# Fitting a minibinder to a mixed polar and nonpolar site on a serine hydrolase

The site on this Streptosporangiaceae serine hydrolase posed a problem of mixed chemistry. Aliphatic and aromatic side chains lay among hydroxyls, charges and exposed loop backbone, and a binder had to cover the former without stranding the latter away from water.

Target sequence: MQSTMLCQGDHVVSKSIQKLFADASCDGWLCVLDIDGTAEVHVGGDDLVVAASVFKVAIAVEVFRQADAGHFDLQDRVRIRPNARTVGPTGFSTFADEVDASIRDLTRMMLVVSDNAATDILIDRVGLDRVRATLTELGLKVTAIPFSLQGMLDSIGQDARFTDWAELTHATATARSADESQELQERLWSSRAMQPEHAIRTTAREMARLLRLIWRDEAGPAEACAQVRHLMAQQVTKNRLAMGFQRDVRVAAKSGSLFGVIRNEIGVLERTDGRRYAAAVFTRAHRPWINENEINTVIGTAAALAIDQINRKAPGAEAP

Starting minibinder, 63 residues: MGRLAYAVFAPFYEDDDAIEAVRSEEALEELQEVLREAVERGEGTPQQLQRAFNDAVREQRAR

This is the structural model for those sequences.
């Protein structure tokens, strides 16, 4: 411990950010990087966290890398049949009838509306072992995607003492006992999918670094990175990182949510003067489905505080 | 009972207005009944149950 005076501003903003999370009754983790410089702010940036849908950015990187390498054409068609697709609240997961879609449009649905059916189709196409190898190549050592989303759902069913997700959902639909409901709920929130060491998992710093690599054309071929940026800029939900900024900041982002407890977003904030920041924010509510709007807003507020601190740390960068 | 259905059928929901629409035990019990009726009709696949749940939440939200 040499001198805390050199890092005094970082400790003050870190404490302010921690207070924002605590006041919203959640735990929070954050890393914000200056994409074109060396400055960063973090709160628990190396702590393992449940990624939820944020991991889909890594899938998209691999899709476009493999397409650029000629492993498949983005126009290749996939038939999406009913009753065989991973469930979710958006996209092809919600369709009643068979649909035929390109790999390009599956990737769009995965990033823009967080489509779980599209995600698992793309995972089957690119391979989780290949994704893991790419993450290692890019220097992301602890980020892991141990299963598809259907695999995750099935593991939750198993942890709840059912064969799989289908059996759990059927039992839930026909359940009659309040005591059964309480015990089952406790098993769901204690499932391996909710434990950072077993989940689809990452750290705030690794996701911020992945975003920097994408925005600097270093996560793969330049066209592959451009495609990822293009789709992230189109995410339809604007209730997290974007809440911390005005119209003078462009936001490209990917959210993640799980069991009313996990609320995450990673993204790039680009100012009109061209400065670019990678922000990765992860939260875990102390109880399911509390303070949803507050936590969503805190994600943006925390990122804004971190960016303000980065800007204050570089007053000499503005002075001759 | 209804909170279990919410946990199982809304694990990925980010729509806070939909979450607020089902605040009462009565609303949650109505959701459970919709799911039970779907199973009785032979529409008990995970996708069919998820769709039935989503539609019921949307209807309560419209209130």
């Amino acid at each position: 411990m040499q001198s805390t005076m050199l890092c005094q501003g970082d400790h003050v903003v870190s404490k302010s950010i921690q207070k924002l999370f605590a006041d919203a009754s959640c735990d929070g983790w954050l890393c914000v990087l200056d994409i074109d410089g060396t400055a960063e702010v973090h709160v628990g940036g190396d702590d393992l966290v449940v990624a939820a849908s944020v991991f889909k950015v890594a899938i998209a990187v691999e899709v476009f890398r493999q397409a650029d390498a000629g492993h498949f054409d983005l126009q290749d068609r996939v038939r999406i049949r009913p009753n065989a697709r991973t469930v979710g609240p958006t996209g092809f997961s919600t369709f009643a009838d068979e649909v035929d879609a390109s790999i390009r449009d599956l990737t769009r649905m995965m990033l823009v509306v967080s489509d779980n059916a599209a995600t698992d189709i793309l995972i089957d196409r690119v391979g989780l072992d290949r994704v893991r190898a790419t993450l290692t190549e890019l220097g992301l050592k602890v980020t892991a995607i141990p299963f598809s989303l259907q695999g995750m759902l099935d593991s939750i069913g198993q942890d709840a003492r059912f064969t799989d997700w289908a059996e759990l959902t059927h039992a839930t639909a026909t359940a009659r006992s309040a005591d059964e409901s309480q015990e089952l709920q406790e098993r769901l929130w204690s499932s391996r999918a909710m434990q950072p060491e077993h989940a689809i998992r990452t750290t705030a710093r690794e996701m911020a670094r992945l975003l920097r690599l994408i925005w600097r054309d270093e996560a793969g071929p330049a066209e592959a990175c451009a495609q990822v940026r293009h789709l992230m800029a189109q995410q339809v939900t604007k209730n997290r990182l974007a809440m911390g900024f005005q119209r003078d900041v462009r936001v490209a982002a990917k959210s993640g949510s799980l069991f009313g407890v996990i609320r995450n977003e990673i993204g790039v904030l680009e100012r009109t003067d061209g400065r670019r920041y990678a922000a990765a924010v992860f939260t875990r509510a102390h109880r399911p489905w509390i303070n949803e709007n507050e936590i969503n807003t805190v994600i943006g507020t925390a990122a804004a505080l971190a960016i303000d601190q980065i800007n204050r740390k570089a007053p000499g960068a503005e002075a001759p | 009972m209804g909170r279990l259905a919410y946990a199982v059928f809304a694990p990925f929901y980010e729509d806070d207005d939909a979450i607020e629409a089902v605040r009462s035990e009565e609303a949650l019990e109505e959701l459970q009944e919709v799911l039970r009726e779907a199973v009785e009709r032979g529409e008990g696949t995970p996708q069919q149950l998820q769709r039935a749940f989503n539609d019921a939440v949307r209807e309560q939200r419209a209130r």

All structures and binding outcomes here were computed predictions, and none was measured. Each round mutated the best design so far, called the parent, and was judged against it.

## 1. M1Q

M1Q made no real departure from the parent in predicted affinity. The binder's terminal Met1 had rested on target Ala175, whereas glutamine lay against target Arg176 and hydrogen-bonded to its backbone. Elsewhere, binder Glu14 lost its salt bridge to target Arg240. The gains and losses may have balanced, and the mutation was not kept.

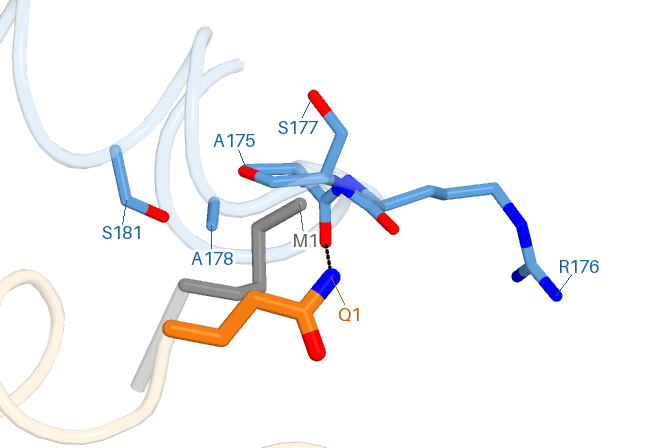
M1Q near target Ala175, Arg176 and Ser177, with the old side chain gray, the new one orange and target residues blue. Only one of the repeated predictions is pictured each time, with dashes for its possible hydrogen bonds; some don't hold up in repeat predictions, and the text doesn't count them.

## 2. R3M and L4I

The predicted effect of R3M with L4I on binding was neutral. In binder helix 1, Arg3 had only grazed target Gln185, while Met3 reached target Trp289. Binder Ile4 kept leucine's contacts with target Leu184 and Gln185 but exchanged Thr172 and Ser181 for Leu188. The pair apparently rearranged the nonpolar packing without improving it, and the parent stayed.

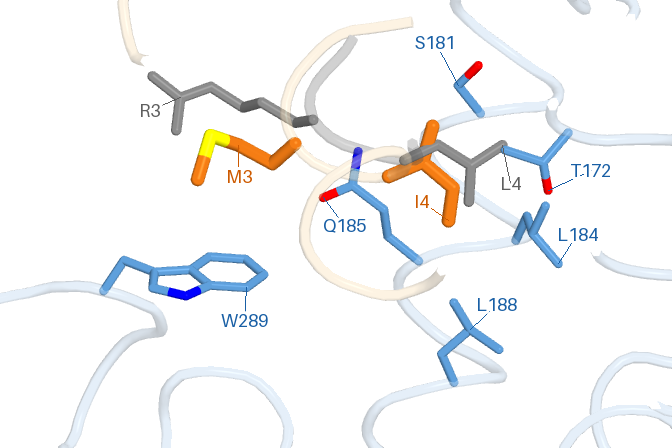
R3M and L4I with target Thr172, Leu184, Gln185, Leu188 and Trp289.

## 3. V8T

Variant V8T behaved as a severely compromised binder in the predictions. Val8, on binder helix 1, had nestled among target Trp165, Leu168, Thr169 and Thr172, and the variant could not be placed reliably. Threonine has nearly the shape of valine, so the likely cost was putting a hydroxyl in largely nonpolar surroundings. Valine was retained.

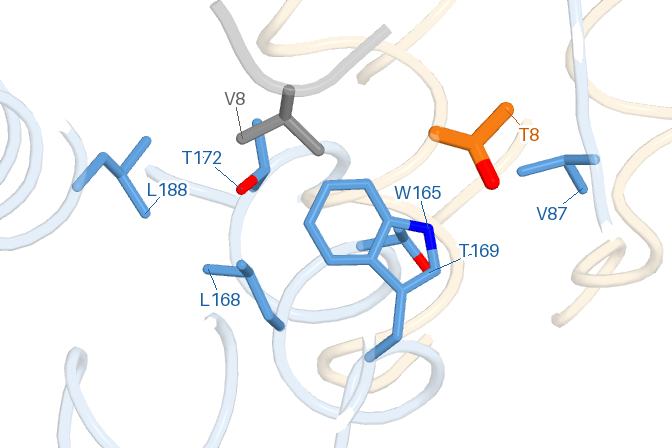
V8T overlaid on the parent's pose, among target Trp165, Leu168, Thr169 and Thr172.

## 4. P11A

P11A brought a large improvement over the parent in predicted affinity. In the loop after binder helix 1, both proline and alanine lay against target Phe259 and made a backbone-to-backbone hydrogen bond with it. Binder Val8 lost contact with target Leu168 and Thr169, and binder Glu14 lost its salt bridge to target Arg240, so the contacts did not explain the gain. Removing the proline ring may have let the loop settle with less strain. This variant became the parent.

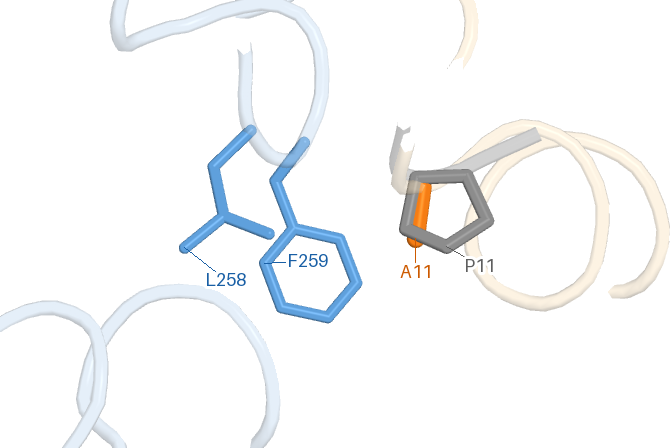
P11A beside target Leu258 and Phe259.

## 5. L35K

The computed effect of L35K on binding was strongly negative. Leu35, on binder helix 3, had covered target Ala173, and with lysine no dependable binding mode emerged. An alanine methyl offers nothing to compensate a charge withdrawn from water, which may explain the loss. The mutation was discarded.

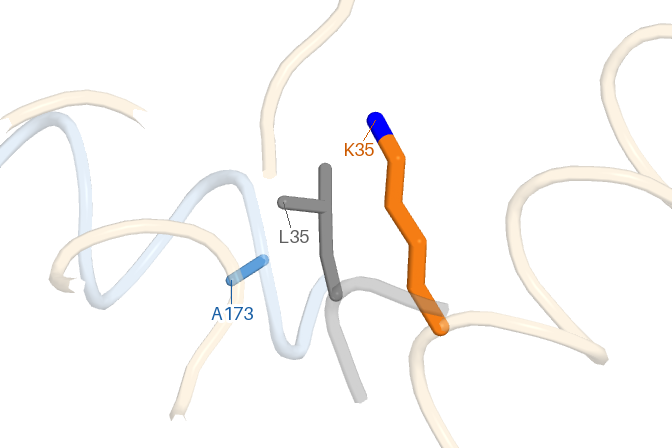
L35K superimposed on the parent's pose beside target Ala173.

## 6. A11R and E14Y

The variant carrying A11R and E14Y was modelled as a much poorer binder. In the parent's loop, Ala11 had met target Phe259, while Glu14 had hydrogen-bonded to target Ser255 and leaned on Ser257. The variant's position on the target was uncertain. Arginine may have crowded the backbone pairing, or tyrosine may have suited the serines less than a carboxylate did, but the two effects could not be separated. Neither mutation was kept.

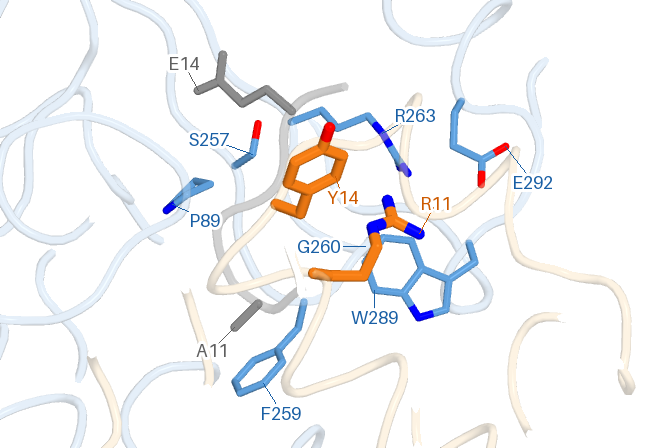
A11R and E14Y overlaid on the parent's pose, with target Ser257, Phe259, Arg263 and Trp289.

## 7. R36E

R36E caused a steep decline from the parent in predicted affinity. Arg36, on binder helix 3, had hydrogen-bonded to the backbone of target Ala175 despite lying near the positive charge of target Arg176. Reversing the binder's charge gave no trustworthy complex. Glutamate cannot donate to a backbone carbonyl, so that bond may have mattered more than the repulsion. Arginine stayed.

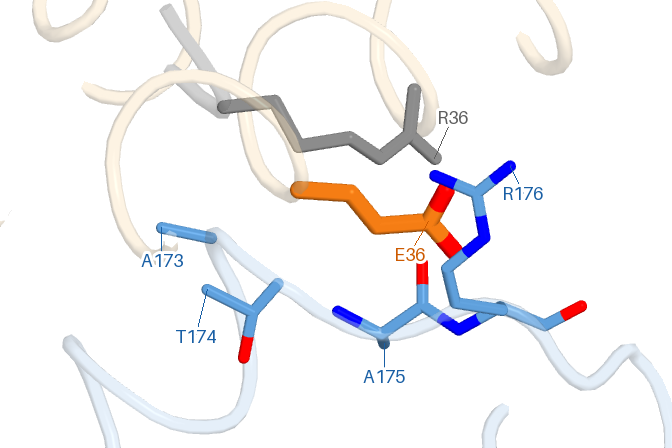
R36E laid onto the parent's pose near target Ala175 and Arg176.

## 8. L4A and L35I

Together, L4A and L35I had a strongly negative effect on predicted binding. Binder Leu4 had spanned target Thr172, Ser181, Leu184 and Gln185, and binder Leu35 had covered target Ala173. No convincing arrangement was found for the variant. Alanine probably left a gap, and isoleucine's branching may have altered the fit of helix 3, but neither was tested alone. The parent was unchanged.

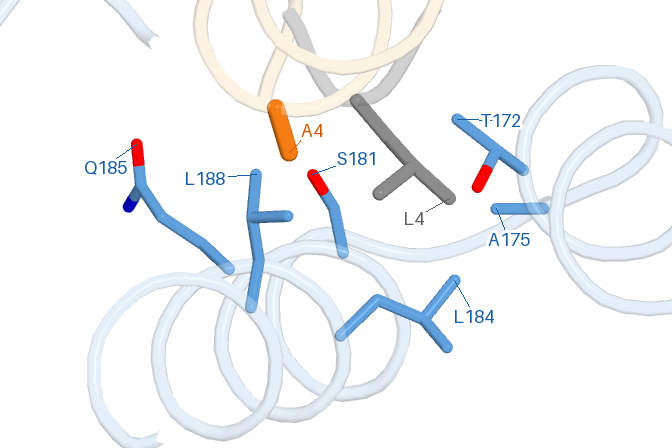
L4A among target Thr172, Ser181, Leu184 and Gln185.

## 9. Y6L and A10S

The variant with Y6L and A10S behaved as an improved binder in the predictions. On binder helix 1, Tyr6 had pressed against target Trp289, whereas Leu6 had no persistent target contact. Binder position 10 only brushed that tryptophan as either alanine or serine. These contacts did not account for the gain, and neither mutation could be credited alone. Both joined P11A in the parent.

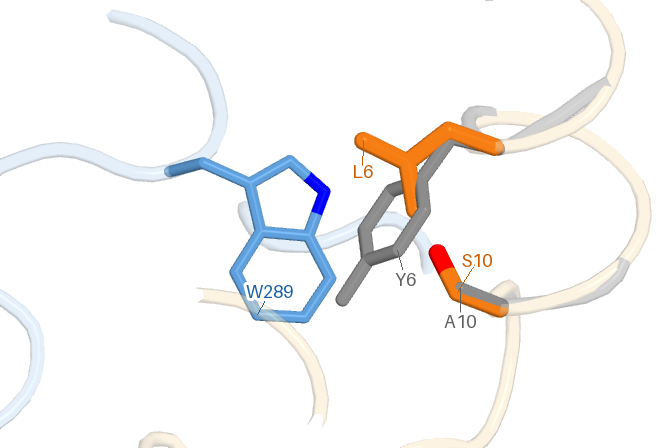
Y6L and A10S near target Trp289.

## 10. S10Y

Predicted affinity fell far below the parent's with S10Y. Like serine, tyrosine at this helix 1 position scarcely reached target Trp289. Binder Leu6 gained contact with target Trp289 and binder Val8 with target Thr169, while binder Gln50 parted from target Val87. The bulky ring may have shifted the binder, though the contacts gave no clear cause. Serine was retained.

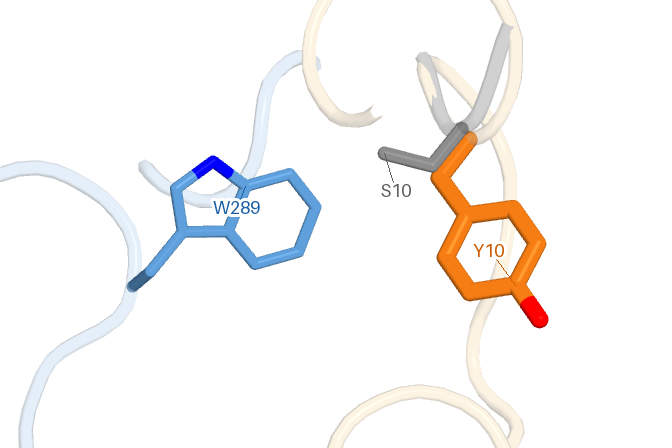
S10Y near target Trp289.

## 11. R23K

The modelled effect of R23K on binding was neutral. Arg23, on binder helix 2, had formed a salt bridge with target Glu292. Lysine preserved it, and also lay against target Trp289 and hydrogen-bonded to its backbone. Either positive side chain appeared to serve, and the parent kept arginine.

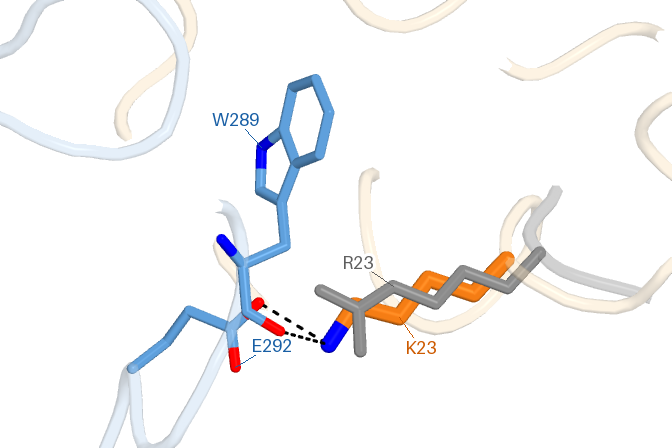
R23K with target Trp289 and Glu292.

## 12. R23W

Variant R23W was predicted to be a badly compromised binder. Tryptophan lost the salt bridge to target Glu292 and found no lasting contact of its own. Binder Asp16 gained a salt bridge with target Arg263, but binder Glu20 came near the negative charge of target Glu292. Taken with the lysine result, this suggested that binder position 23 needed a positive charge. The mutation was dropped.

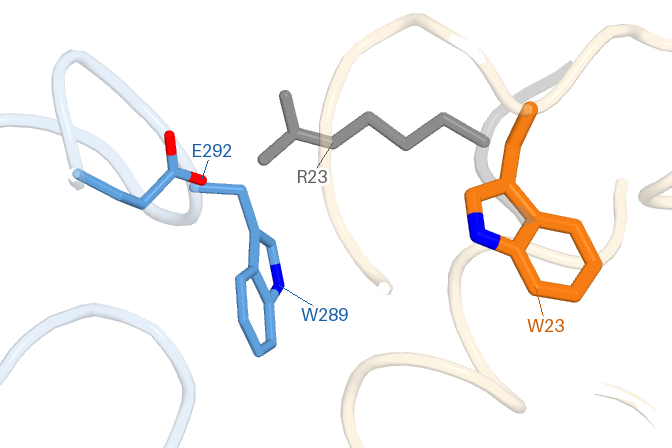
R23W with target Trp289 and Glu292.

## 13. A56F

A56F gave an improvement over the parent in predicted affinity. Neither alanine nor phenylalanine at this position in binder helix 4 touched the target consistently, and binder Phe9 lost contact with target Thr172. The interface thus offered no explanation, although the ring may have improved packing within the binder. A56F was carried forward.

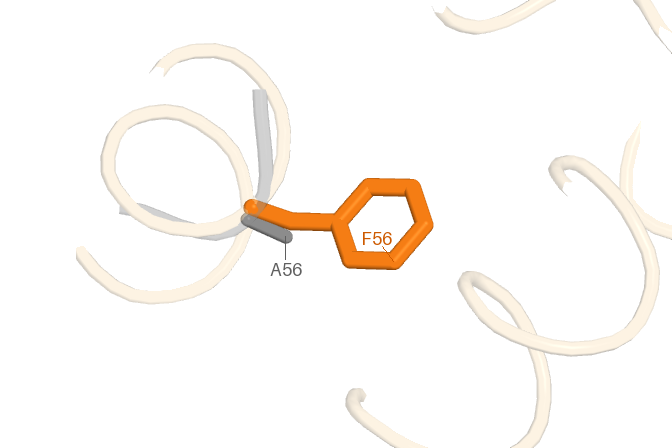
A56F on the binder, with no target residue close enough to be drawn.

## 14. V8I

The expected effect of V8I on binding was neutral. Binder Val8 had touched target Trp165 and Thr172 in this parent. Isoleucine kept the tryptophan contact and traded the threonine for target Leu168 and Leu188. Set beside V8T, this suggested that the patch tolerated an extra carbon far better than a hydroxyl. Valine remained.

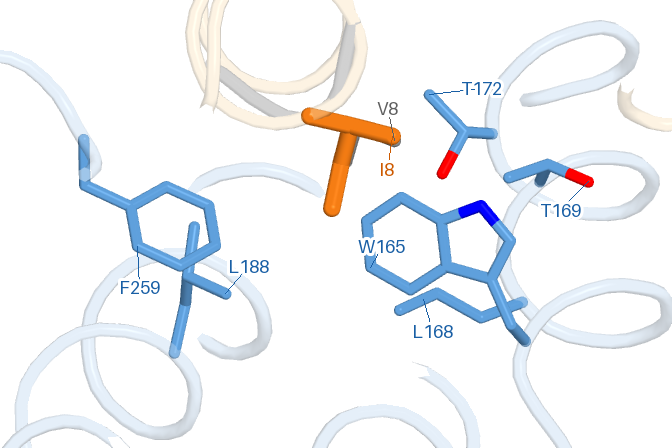
V8I among target Trp165, Leu168, Thr172 and Leu188.

## 15. A5R

Variant A5R behaved as a much weaker binder in the predictions. Ala5, on binder helix 1, had just skimmed target Thr172, and arginine made fuller contact with it. However, binder Met1 left target Arg176 and Ser177, and binder Leu4 lost its backbone hydrogen bond to target Ser181. The long, charged side chain may have displaced the start of the helix. The mutation was not kept.

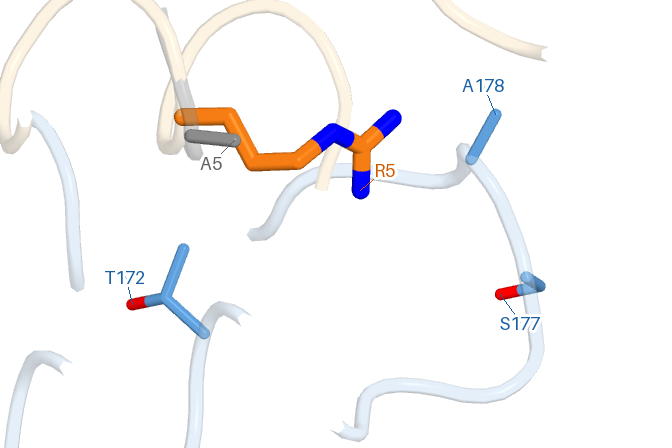
A5R near target Thr172, Ser177 and Ala178.

## The final design and what the site favored

The best design combined Y6L, A10S, P11A and A56F. It was predicted to bind far better than the starting design, and its interface was modelled with confidence.

Final sequence: MGRLALAVFSAFYEDDDAIEAVRSEEALEELQEVLREAVERGEGTPQQLQRAFNDFVREQRAR

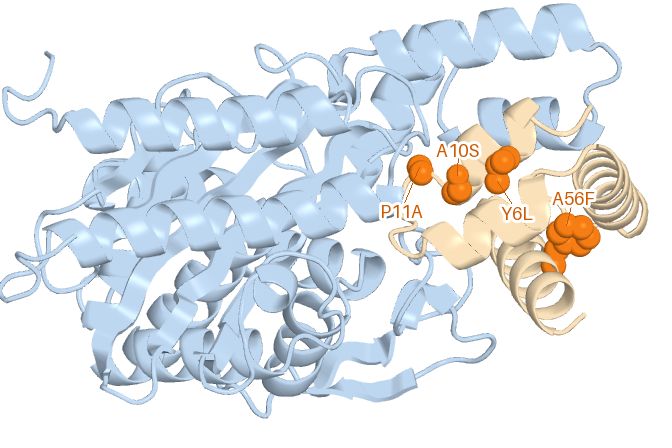
The whole final complex, with the target pale blue, the binder pale orange and side chains that differ from the start as orange spheres.

The predictions favored nonpolar side chains against the target's helices: a sizeable aliphatic residue at binder position 4, valine or isoleucine at 8, and leucine at 35. In the binder's loop, they preferred alanine to proline at 11, against target Phe259. They also favored arginine or lysine at binder position 23, opposite target Glu292, and arginine at 36, donating to the backbone of target Ala175. Binder Leu6 with Ser10, and Phe56, helped despite little direct contact.

Other parts of the modelled interface were never tested singly. Binder Phe12 sat among target Pro89, Met152, Leu153 and Leu258, binder Glu14 bonded to target Ser255 and Ser257, and binder Gln47 and Arg51 held the backbone of target loops.

The predictions argued against a hydroxyl at binder position 8, lysine at 35, bulky replacements at 5 or 10, and loss of the positive side chain at 23 or 36. They also disfavored A11R with E14Y and L4A with L35I, each judged only as a pair.